# Side-chain changes in a nanobody against a DUF2750 protein

The target is a DUF2750 domain-containing protein from Gammaproteobacteria.

Target sequence: MSEQVEPLSDDLDENLDRFIVEALERGCVWGLQGSEGWALCASEEHDDMDVMPFWSQESFARVHCVDDWAGYTPAAIDLGEFLEEWLPGMHEDLLLVGVNWNQELDGDEMEPIDLLEEFETEMGD

Starting nanobody, numbered sequentially rather than by an antibody scheme: QLQLVESGGGLVQAGGSMRLSCAASRNIRTVTMGWHRQAPGKQRELVAKIDKDDTDYADSVKGRFTISRDNTKNTVYLQMNSLKVEDTAVYYCAATSIFTGREYWGQGTQVTVSS

Backbone model:
């Protein structure tokens, strides 16, 4: 039986907190995977940088499989792999991370190392 | 940025073996690693590539060459057995980001197979 899921809100700080807590509870994060790679978009804050978005739940990611991303599918990434391999690798590739962007694609862009620090802080509590 | 440094090249007699190494300056779990070669007067060609669980080889080296990696040392290897004079080339290590498709190349190492 599927659980009722509260949608992401316009409170971006709350959505970031949900990303951290829910990823830790579920053991994974969700990106959008297509035939030619993972979904990226241009940073609004930093010229010449791309952002790769991730969500804490499949349903949050699936709402964006429309328009330019219609050919993409939500794909789970193991949380251990995300923290140990993806975030460091994205940092080396000069990518930013989008976390729990809401239905309007509003959300923060973060450096991968800063997101890793948020996870480490939460895990140490 | 990702830097690649090849080592292990040199002179070897036909029928012999040689192992090339490519040390990466960062974690290689998120790149596709490979070896290419360029013989005198020929275009550069893919020799072998490795992506997580998958390896792929050029027909001319299947059964003789083996690509492998050690993620704890950020190093990829090319074991070359039953070497032929035709294997003489400069061998280049290459990596492709699984995120962006950006390619990184080493400077190459000479392999010379004498008869």
């Amino acid at each position: 039986m599927s659980e009722q899921v509260e949608p992401l809100s316009d409170d971006l700080d709350e959505n970031l907190d949900r990303f951290i807590v829910e990823a830790l509870e579920r053991g994974c994060v969700w990106g959008l995977q297509g035939s030619e790679g993972w979904a990226l978009c241009a940073s609004e804050e930093h010229d010449d940088m791309d952002v790769m978005p991730f969500w804490s739940q499949e349903s949050f990611a699936r709402v964006h499989c429309v328009d330019d991303w219609a050919g993409y599918t939500p794909a789970a990434i193991d949380l251990g792999e995300f923290l140990e391999e993806w975030l460091p690798g994205m940092h080396e590739d000069l990518l930013l991370v989008g976390v729990n962007w809401n239905q309007e694609l509003d959300g923060d862009e973060m450096e991968p190392i800063d997101l890793l620090e948020e996870f480490e802080t939460e895990m140490g509590d | 940025q990702l830097q690649l440094v090849e080592s292990g090249g040199g002179l070897v007699q036909a029928g012999g073996s040689m192992r090339l190494s490519c040390a990466a300056s960062r974690n290689i779990r998120t790149v596709t690693m490979g070896w290419h070669r360029q013989a005198p007067g020929k275009q550069r060609e893919l020799v072998a590539k490795i992506d997580k669980d998958d390896t792929d080889y050029a027909d001319s080296v299947k059964g003789r060459f083996t690509i492998s990696r050690d993620n704890t040392k950020n190093t990829v290897y090319l074991q070359m057995n039953s070497l032929k004079v035709e294997d003489t080339a400069v061998y280049y290590c290459a990596a492709t980001s699984i995120f962006t498709g950006r390619e990184y190349w080493g400077q190459g190492t000479q392999v010379t197979v004498s008869s």

All structures and binding changes described here are computed predictions, not laboratory measurements.

## 1. Arginine 29 to alanine

Mutating arginine 29 to alanine, in the binder's CDR1 loop, has a positive predicted effect. Arg29 lies against Glu85, on a target helix, and forms a salt bridge with it. Ala29 gives up the bridge but still touches Glu85. A small side chain may simply fit better here, since an exposed ion pair does not always repay the cost of holding a long, flexible residue still. This mutant becomes the parent sequence, the best design so far and the basis for comparison.

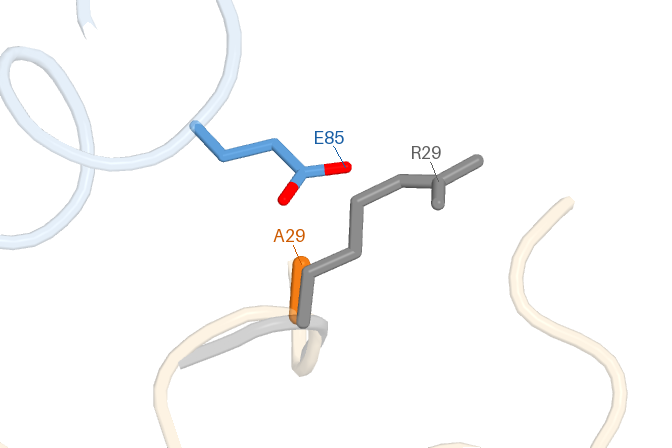
Arginine 29 to alanine, with the old side chain in gray, the new one in orange and the target's Glu85 in blue. Each close-up shows one of several predicted models, with close polar atoms joined by dashes; a bond that most other predictions lack is treated as absent in the text.

## 2. Aspartate 51 to tyrosine, arginine 102 to glutamate

Together, aspartate 51 to tyrosine in CDR2 and arginine 102 to glutamate in CDR3 are computed to be strongly favorable. Neither position has a steady contact with the target before or after, and a hydrogen bond from the binder's Tyr104 to the target's Asp93 is lost. The contacts therefore do not explain the gain, and neither mutation can be credited alone. Both join Ala29 in the parent sequence.

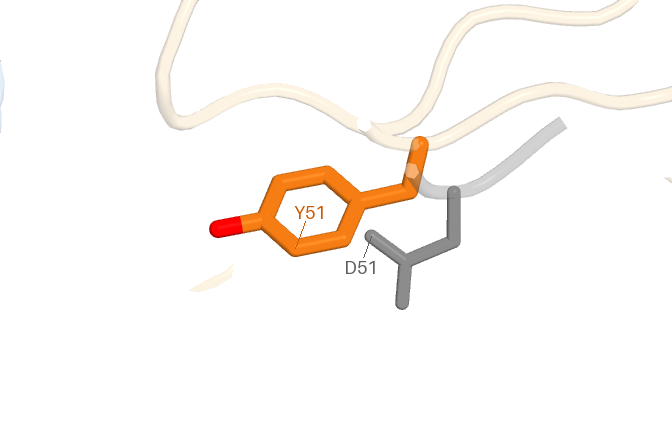
Aspartate 51 to tyrosine, with no target residue near enough to draw.

## 3. Phenylalanine 99 to tyrosine

For phenylalanine 99 to tyrosine, in CDR3, the predicted effect is strongly negative. Phe99 rests in a hydrophobic patch of the target formed by Met52 from a strand, the helical residues Trp86, Gly89 and Met90, and Leu95 from a loop. With tyrosine, the binder cannot be placed reliably on the target. The only addition is a hydroxyl, which suggests that the patch lacks either room or a hydrogen-bond partner for it. Phe99 stays.

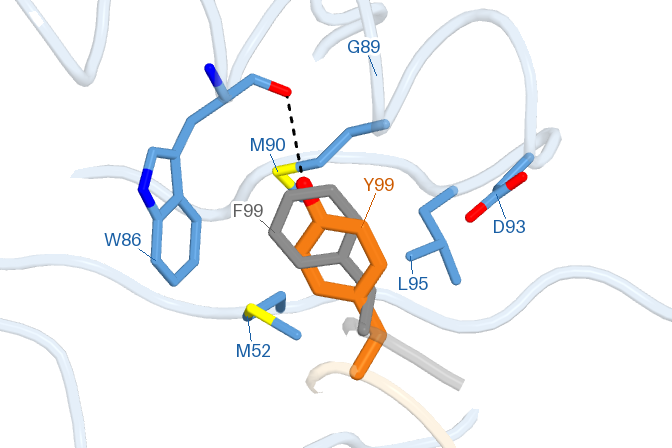
Phenylalanine 99 to tyrosine, with the target's Met52, Trp86, Gly89, Met90, Asp93 and Leu95.

## 4. Phenylalanine 99 to isoleucine, threonine 100 to tyrosine

This CDR3 mutant combines phenylalanine 99 to isoleucine with threonine 100 to tyrosine, and it is computed to be highly unfavorable. In the parent sequence, Phe99 covers the hydrophobic patch while Thr100 leans on the target's Leu95. The mutant has no trustworthy bound structure. Branched isoleucine may be a poor substitute for a flat ring, or tyrosine may crowd Leu95, but the two effects cannot be separated. Neither mutation is kept.

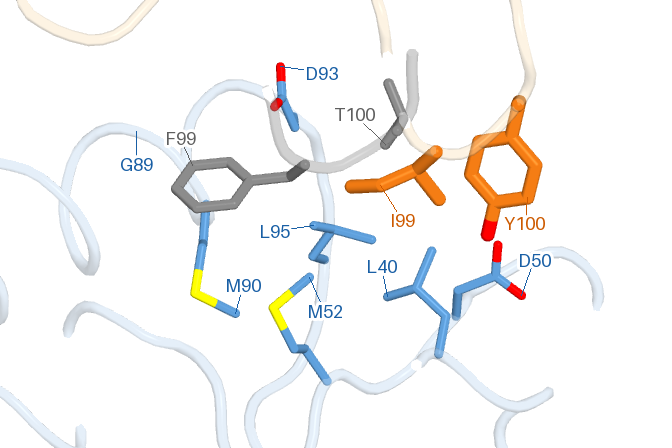
Phenylalanine 99 to isoleucine and threonine 100 to tyrosine, overlaid on the parent's pose near target residues including Met52, Met90 and Leu95.

## 5. Serine 97 to arginine, phenylalanine 99 to methionine

Pairing serine 97 to arginine with phenylalanine 99 to methionine has a large negative predicted effect. The parent's CDR3 uses Ser97 to hydrogen-bond with the target's Asp93, beside the patch that holds Phe99. How the mutant would sit is uncertain. Arginine could pair with aspartate in principle but may be too long for this spot, and methionine removes the ring at the same time. Either could be responsible, and the parent sequence stands.

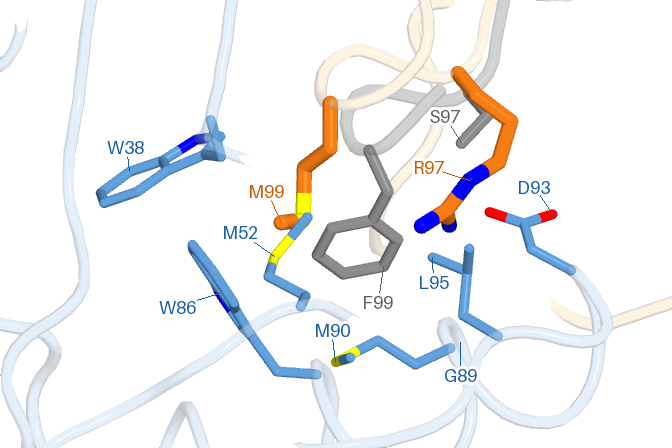
Serine 97 to arginine and phenylalanine 99 to methionine, superimposed on the parent's pose near target residues including Trp86, Met90 and Asp93.

## 6. Arginine 26 to methionine

Changing arginine 26 to methionine in CDR1 is computed to be unfavorable. Arg26 does two jobs on the target's helical surface, lying against Glu92 and forming a salt bridge with Asp93. Met26 preserves the Glu92 contact but has no charge to offer Asp93. This salt bridge appears to be worth having, unlike the one at binder position 29, and Arg26 is retained.

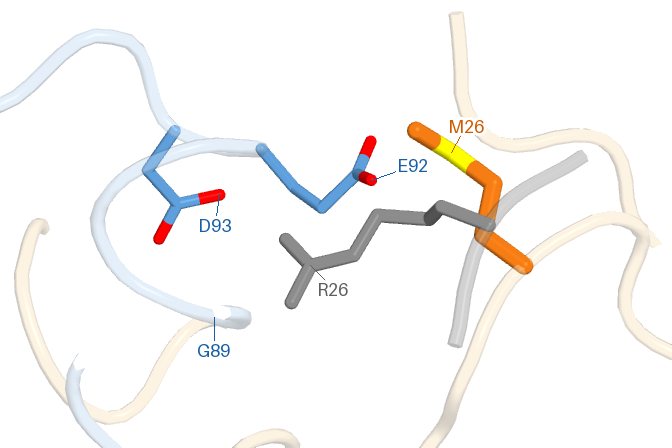
Arginine 26 to methionine, beside the target's Gly89, Glu92 and Asp93.

## 7. Threonine 30 to serine, serine 97 to leucine

With threonine 30 to serine in CDR1 and serine 97 to leucine in CDR3, the predicted effect is strongly negative. The parent's Thr30 nestles against the target's Glu85 and Trp86, while its Ser97 bonds to the target's Asp93. No dependable binding arrangement emerges for the mutant. One mutation removes a methyl group and the other replaces a hydroxyl with nonpolar bulk, so both are plausible causes. Both are dropped.

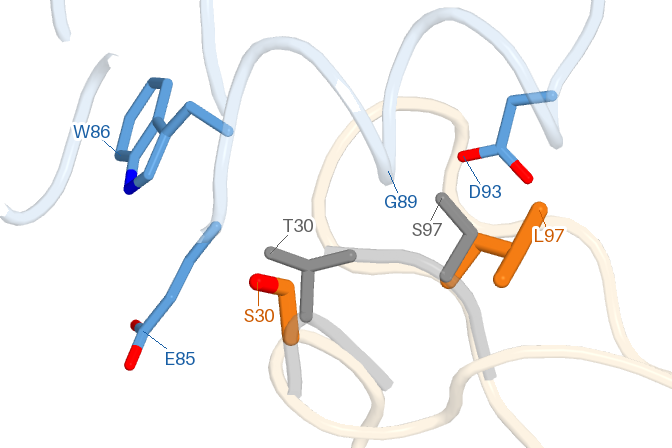
Threonine 30 to serine and serine 97 to leucine, placed on the parent's pose with the target's Glu85, Trp86, Gly89 and Asp93.

## 8. Phenylalanine 99 to tryptophan

The mutation of phenylalanine 99 to tryptophan is computed to be very unfavorable. Where Phe99 fits among the target's Met52, Trp86, Gly89, Met90 and Leu95, Trp99 leaves the binder's placement in doubt. Tryptophan is still aromatic, but it is larger and carries a polar NH. Taken with the tyrosine result, this suggests that the patch tolerates little extra size or polarity in the ring. Phe99 remains.

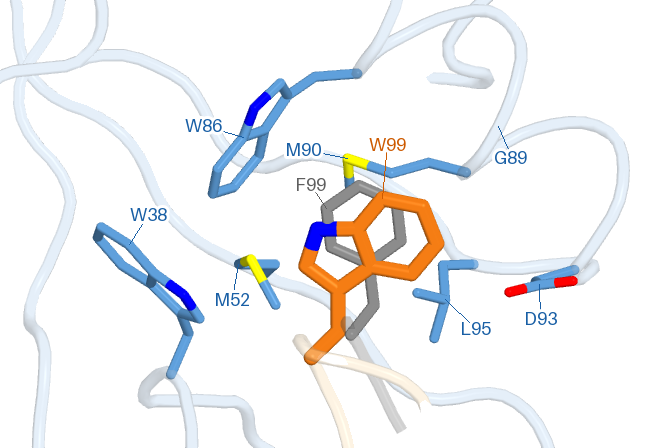
Phenylalanine 99 to tryptophan, among target residues including Trp38, Met52, Trp86 and Met90.

## 9. Serine 97 to lysine

A large negative effect is predicted for serine 97 to lysine. Ser97 reaches the target's Asp93 with a short hydrogen-bonding side chain, whereas the lysine mutant yields no convincing complex. Since nothing else changes, position 97 is sensitive in its own right. Limited space is a likely reason, and it would also fit the arginine and leucine double mutants. An opposite charge is of little use if it cannot be accommodated. The parent sequence keeps Ser97.

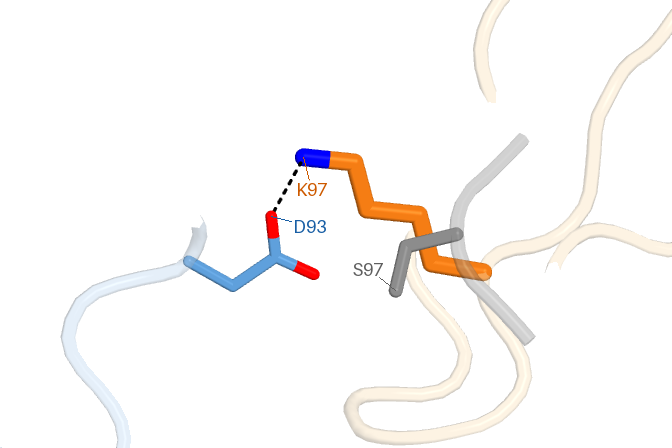
Serine 97 to lysine, next to the target's Asp93.

## 10. Threonine 30 to valine

Mutating threonine 30 to valine has a negative predicted effect. Val30 touches the same target residues as Thr30, Glu85 and Trp86, so the contacts alone do not account for the loss. The two side chains have nearly the same shape, with a methyl in valine where threonine has a hydroxyl. That hydroxyl may be better suited to the acidic surroundings or may help organize CDR1. Thr30 is kept.

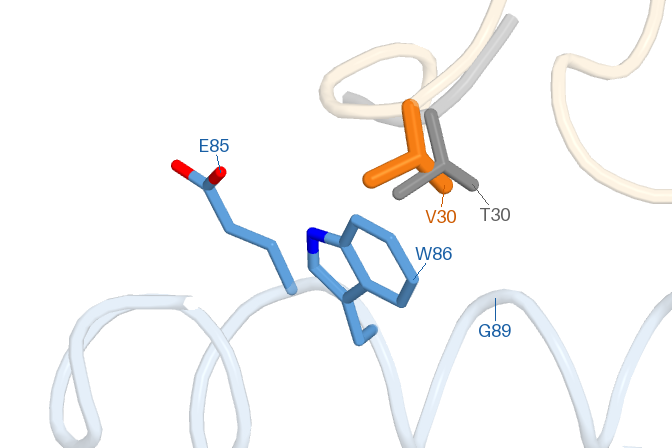
Threonine 30 to valine, with the target's Glu85, Trp86 and Gly89.

## 11. Valine 31 to leucine

Changing valine 31 to leucine in CDR1 is computed to be favorable. Neither side chain touches the target consistently, so there is no new contact to explain the gain. Leucine might settle differently within the nanobody and help position the neighboring Ala29 and Thr30, though this is conjecture. Leu31 is carried forward in the parent sequence.

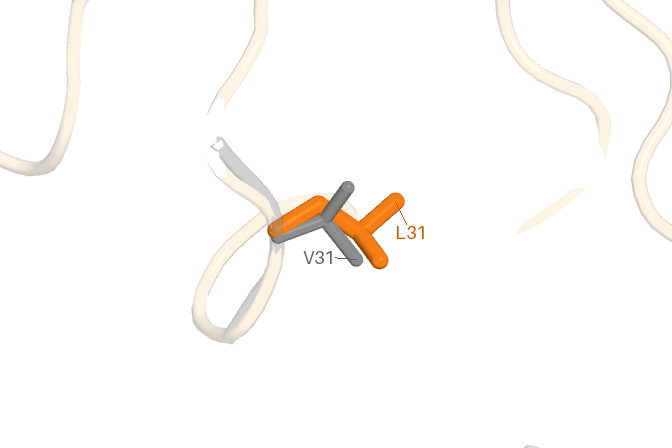
Valine 31 to leucine, with no target residue close enough to be shown.

## 12. Phenylalanine 99 to leucine

For phenylalanine 99 to leucine, the predicted effect is negative. Leu99 still meets the target's Met52, Trp86, Gly89 and Met90 but no longer reaches Leu95, and the binder's Thr100 picks up a contact with the target's Asp93. The loss is milder than with tyrosine or tryptophan. A smaller nonpolar residue seems able to occupy the patch without covering it fully. The mutation is not adopted.

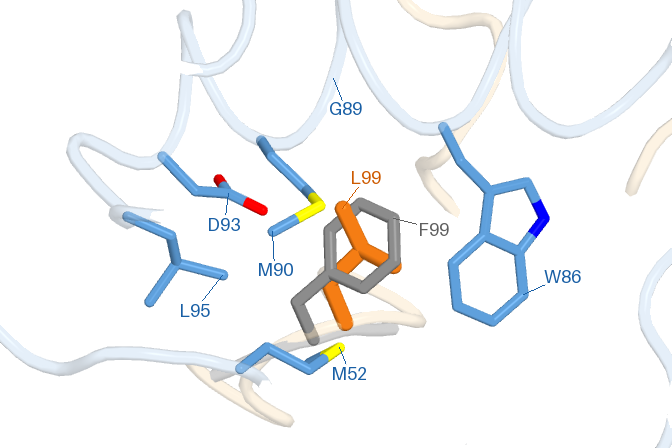
Phenylalanine 99 to leucine, with the target's Met52, Trp86, Gly89, Met90, Asp93 and Leu95.

## 13. Threonine 30 to asparagine

The mutant carrying threonine 30 to asparagine is computed to be strongly unfavorable. Asn30 stays against the target's Glu85 but loses Trp86. Valine, which keeps both contacts, costs less. Polarity alone is thus not enough, and the compact, branched shape shared by threonine and valine probably helps the residue meet the tryptophan. Thr30 stays in place.

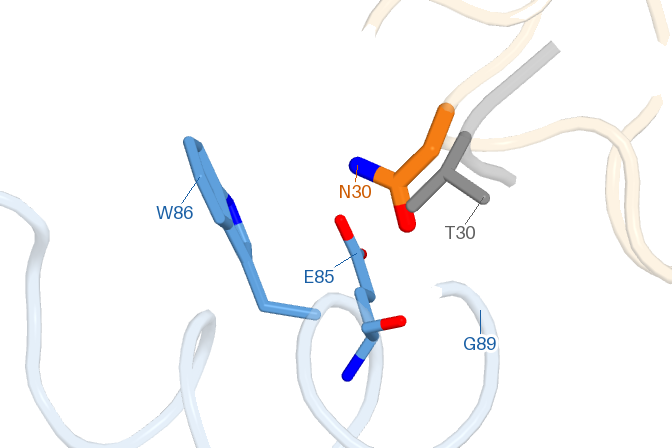
Threonine 30 to asparagine, near the target's Glu85, Trp86 and Gly89.

## 14. Alanine 29 to arginine, threonine 30 to valine

Combining alanine 29 to arginine with threonine 30 to valine has a strongly negative predicted effect. Arg29 only grazes the target's Glu85, where Ala29 sits closely, and the original salt bridge does not return. Val30 keeps Glu85 but loses the target's Trp86. Valine alone holds both contacts and does less harm, so the long arginine plausibly disturbs this stretch of CDR1. The parent sequence is unchanged.

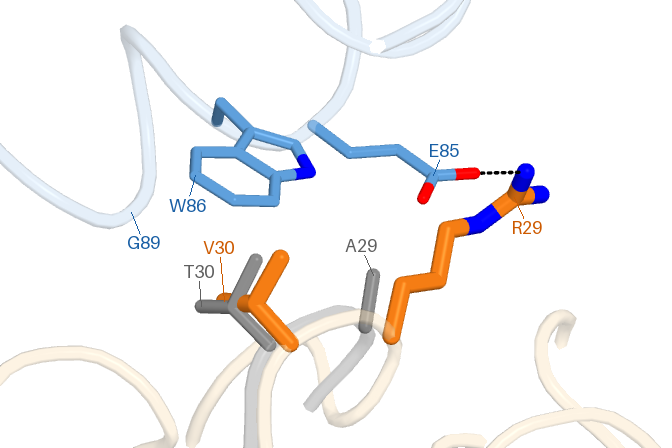
Alanine 29 to arginine and threonine 30 to valine, with the target's Glu85, Trp86 and Gly89.

## 15. Alanine 29 to tyrosine, threonine 30 to tyrosine

The double mutation of alanine 29 to tyrosine and threonine 30 to tyrosine is computed to be highly unfavorable. Both parent residues lie against the target's Glu85, with Thr30 also meeting Trp86, but the mutant's position on the target is too uncertain to assign contacts. Two large rings may prevent CDR1 from approaching the helix, although the share of each is unknown. Neither is carried forward.

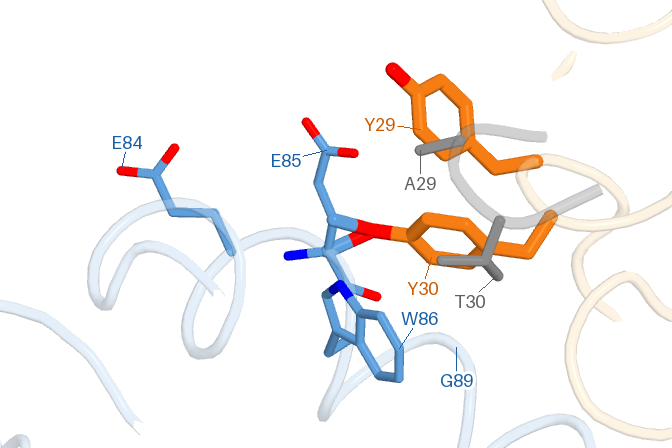
Alanine 29 to tyrosine and threonine 30 to tyrosine, overlaid on the parent's pose with the target's Glu84, Glu85, Trp86 and Gly89.

## 16. Alanine 29 to methionine, lysine 52 to glutamine

When alanine 29 to methionine accompanies lysine 52 to glutamine, the predicted effect is large and negative. The parent's Lys52, in CDR2, forms salt bridges with the target's Glu81 and Glu85. Neutral Gln52 offers only a hydrogen bond to Glu85, while Met29 keeps alanine's contact with that residue. Losing the charge pairing is a reasonable explanation, but added bulk at position 29 may also contribute. Ala29 and Lys52 remain.

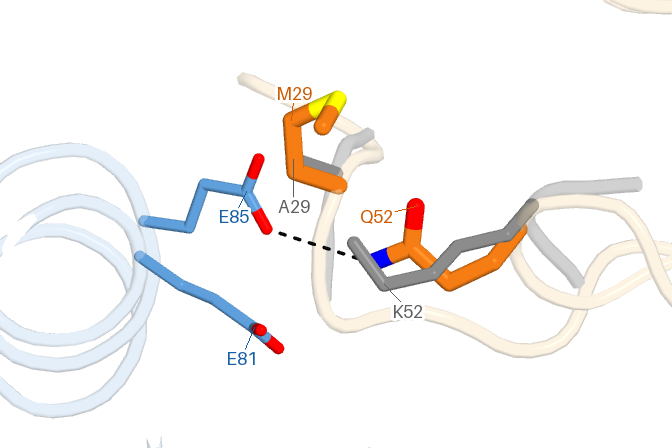
Alanine 29 to methionine and lysine 52 to glutamine, beside the target's Glu81 and Glu85.

## 17. Phenylalanine 99 to methionine

On its own, phenylalanine 99 to methionine is computed to be very unfavorable. Met99 retains the target's Trp86, Gly89 and Met90 and gains a backbone-to-backbone hydrogen bond with Trp38 in a target loop, but it loses Met52 and Leu95. The flexible chain apparently cannot span the patch as the ring does, and the new bond does not compensate. Phe99 is retained.

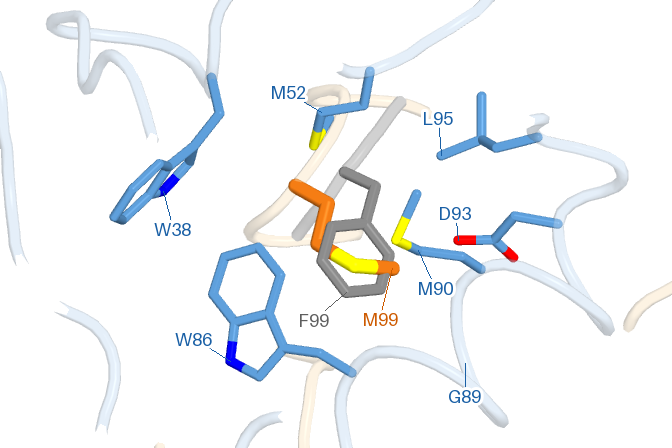
Phenylalanine 99 to methionine, among target residues including Trp38, Met52, Trp86, Met90 and Leu95.

## 18. Arginine 26 to asparagine

The predicted effect of mutating arginine 26 to asparagine is strongly negative. Like methionine, Asn26 stays in touch with the target's Glu92 and loses the salt bridge to Asp93, which again points to the value of the positive charge. The contacts do not show why asparagine fares worse, though its shorter side chain may offer less surface to Glu92. The parent sequence keeps Arg26.

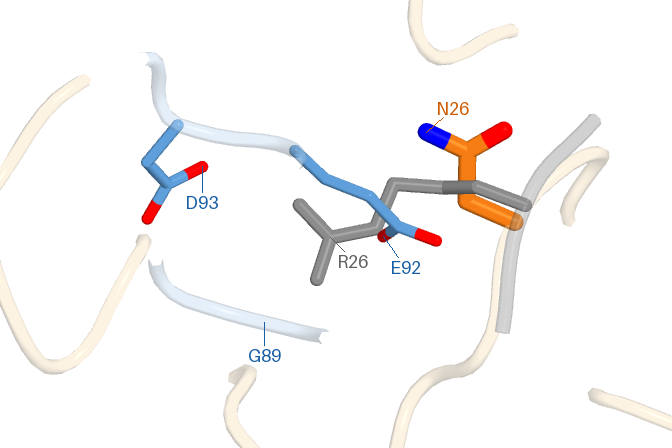
Arginine 26 to asparagine, with the target's Gly89, Glu92 and Asp93.

## The final design and what this target wants

The best design in the series is mutant 11: QLQLVESGGGLVQAGGSMRLSCAASRNIATLTMGWHRQAPGKQRELVAKIYKDDTDYADSVKGRFTISRDNTKNTVYLQMNSLKVEDTAVYYCAATSIFTGEEYWGQGTQVTVSS

It carries arginine 29 to alanine, valine 31 to leucine, aspartate 51 to tyrosine and arginine 102 to glutamate. Together these are computed to be strongly favorable relative to the start, and the interface is predicted with moderate confidence.

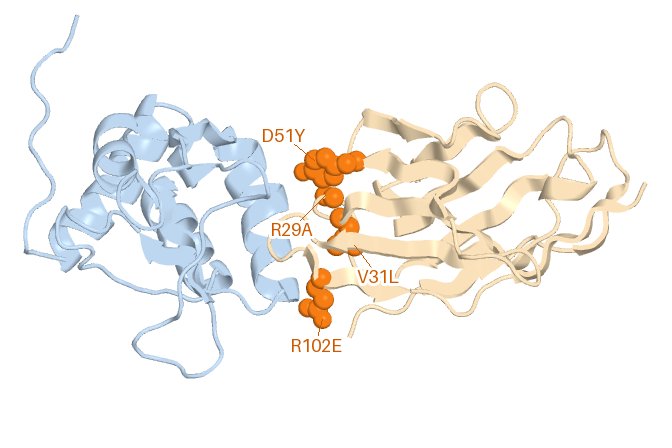
The whole final complex, with the target in pale blue, the binder in pale orange and the side chains that differ from the start as orange spheres.

The predictions favor a binder that covers the target's hydrophobic patch and pairs selectively with the acidic residues around it. In CDR3, this means phenylalanine at position 99, flanked by Ile98 against the target's Trp86 and Thr100 against its Leu95. The small Ser97 supplies a hydrogen bond to the target's Asp93.

Positive charge is favored at binder position 26, where arginine reaches Asp93, and probably at position 52, where lysine bridges Glu81 and Glu85, although that residue is never changed alone. Where CDR1 approaches the target's Glu85 and Trp86, compact residues do best: alanine at 29 and threonine at 30. The binder's Leu31 and its Tyr51 and Glu102 pair are also favored, for reasons that direct contacts do not reveal.

The changes to avoid, according to the predictions, are larger rings or nonaromatic side chains at 99, long residues at 97, bulk at 29 and 30, and loss of the charge at 26. Even on this acidic surface, a basic side chain appears to help only where it also fits.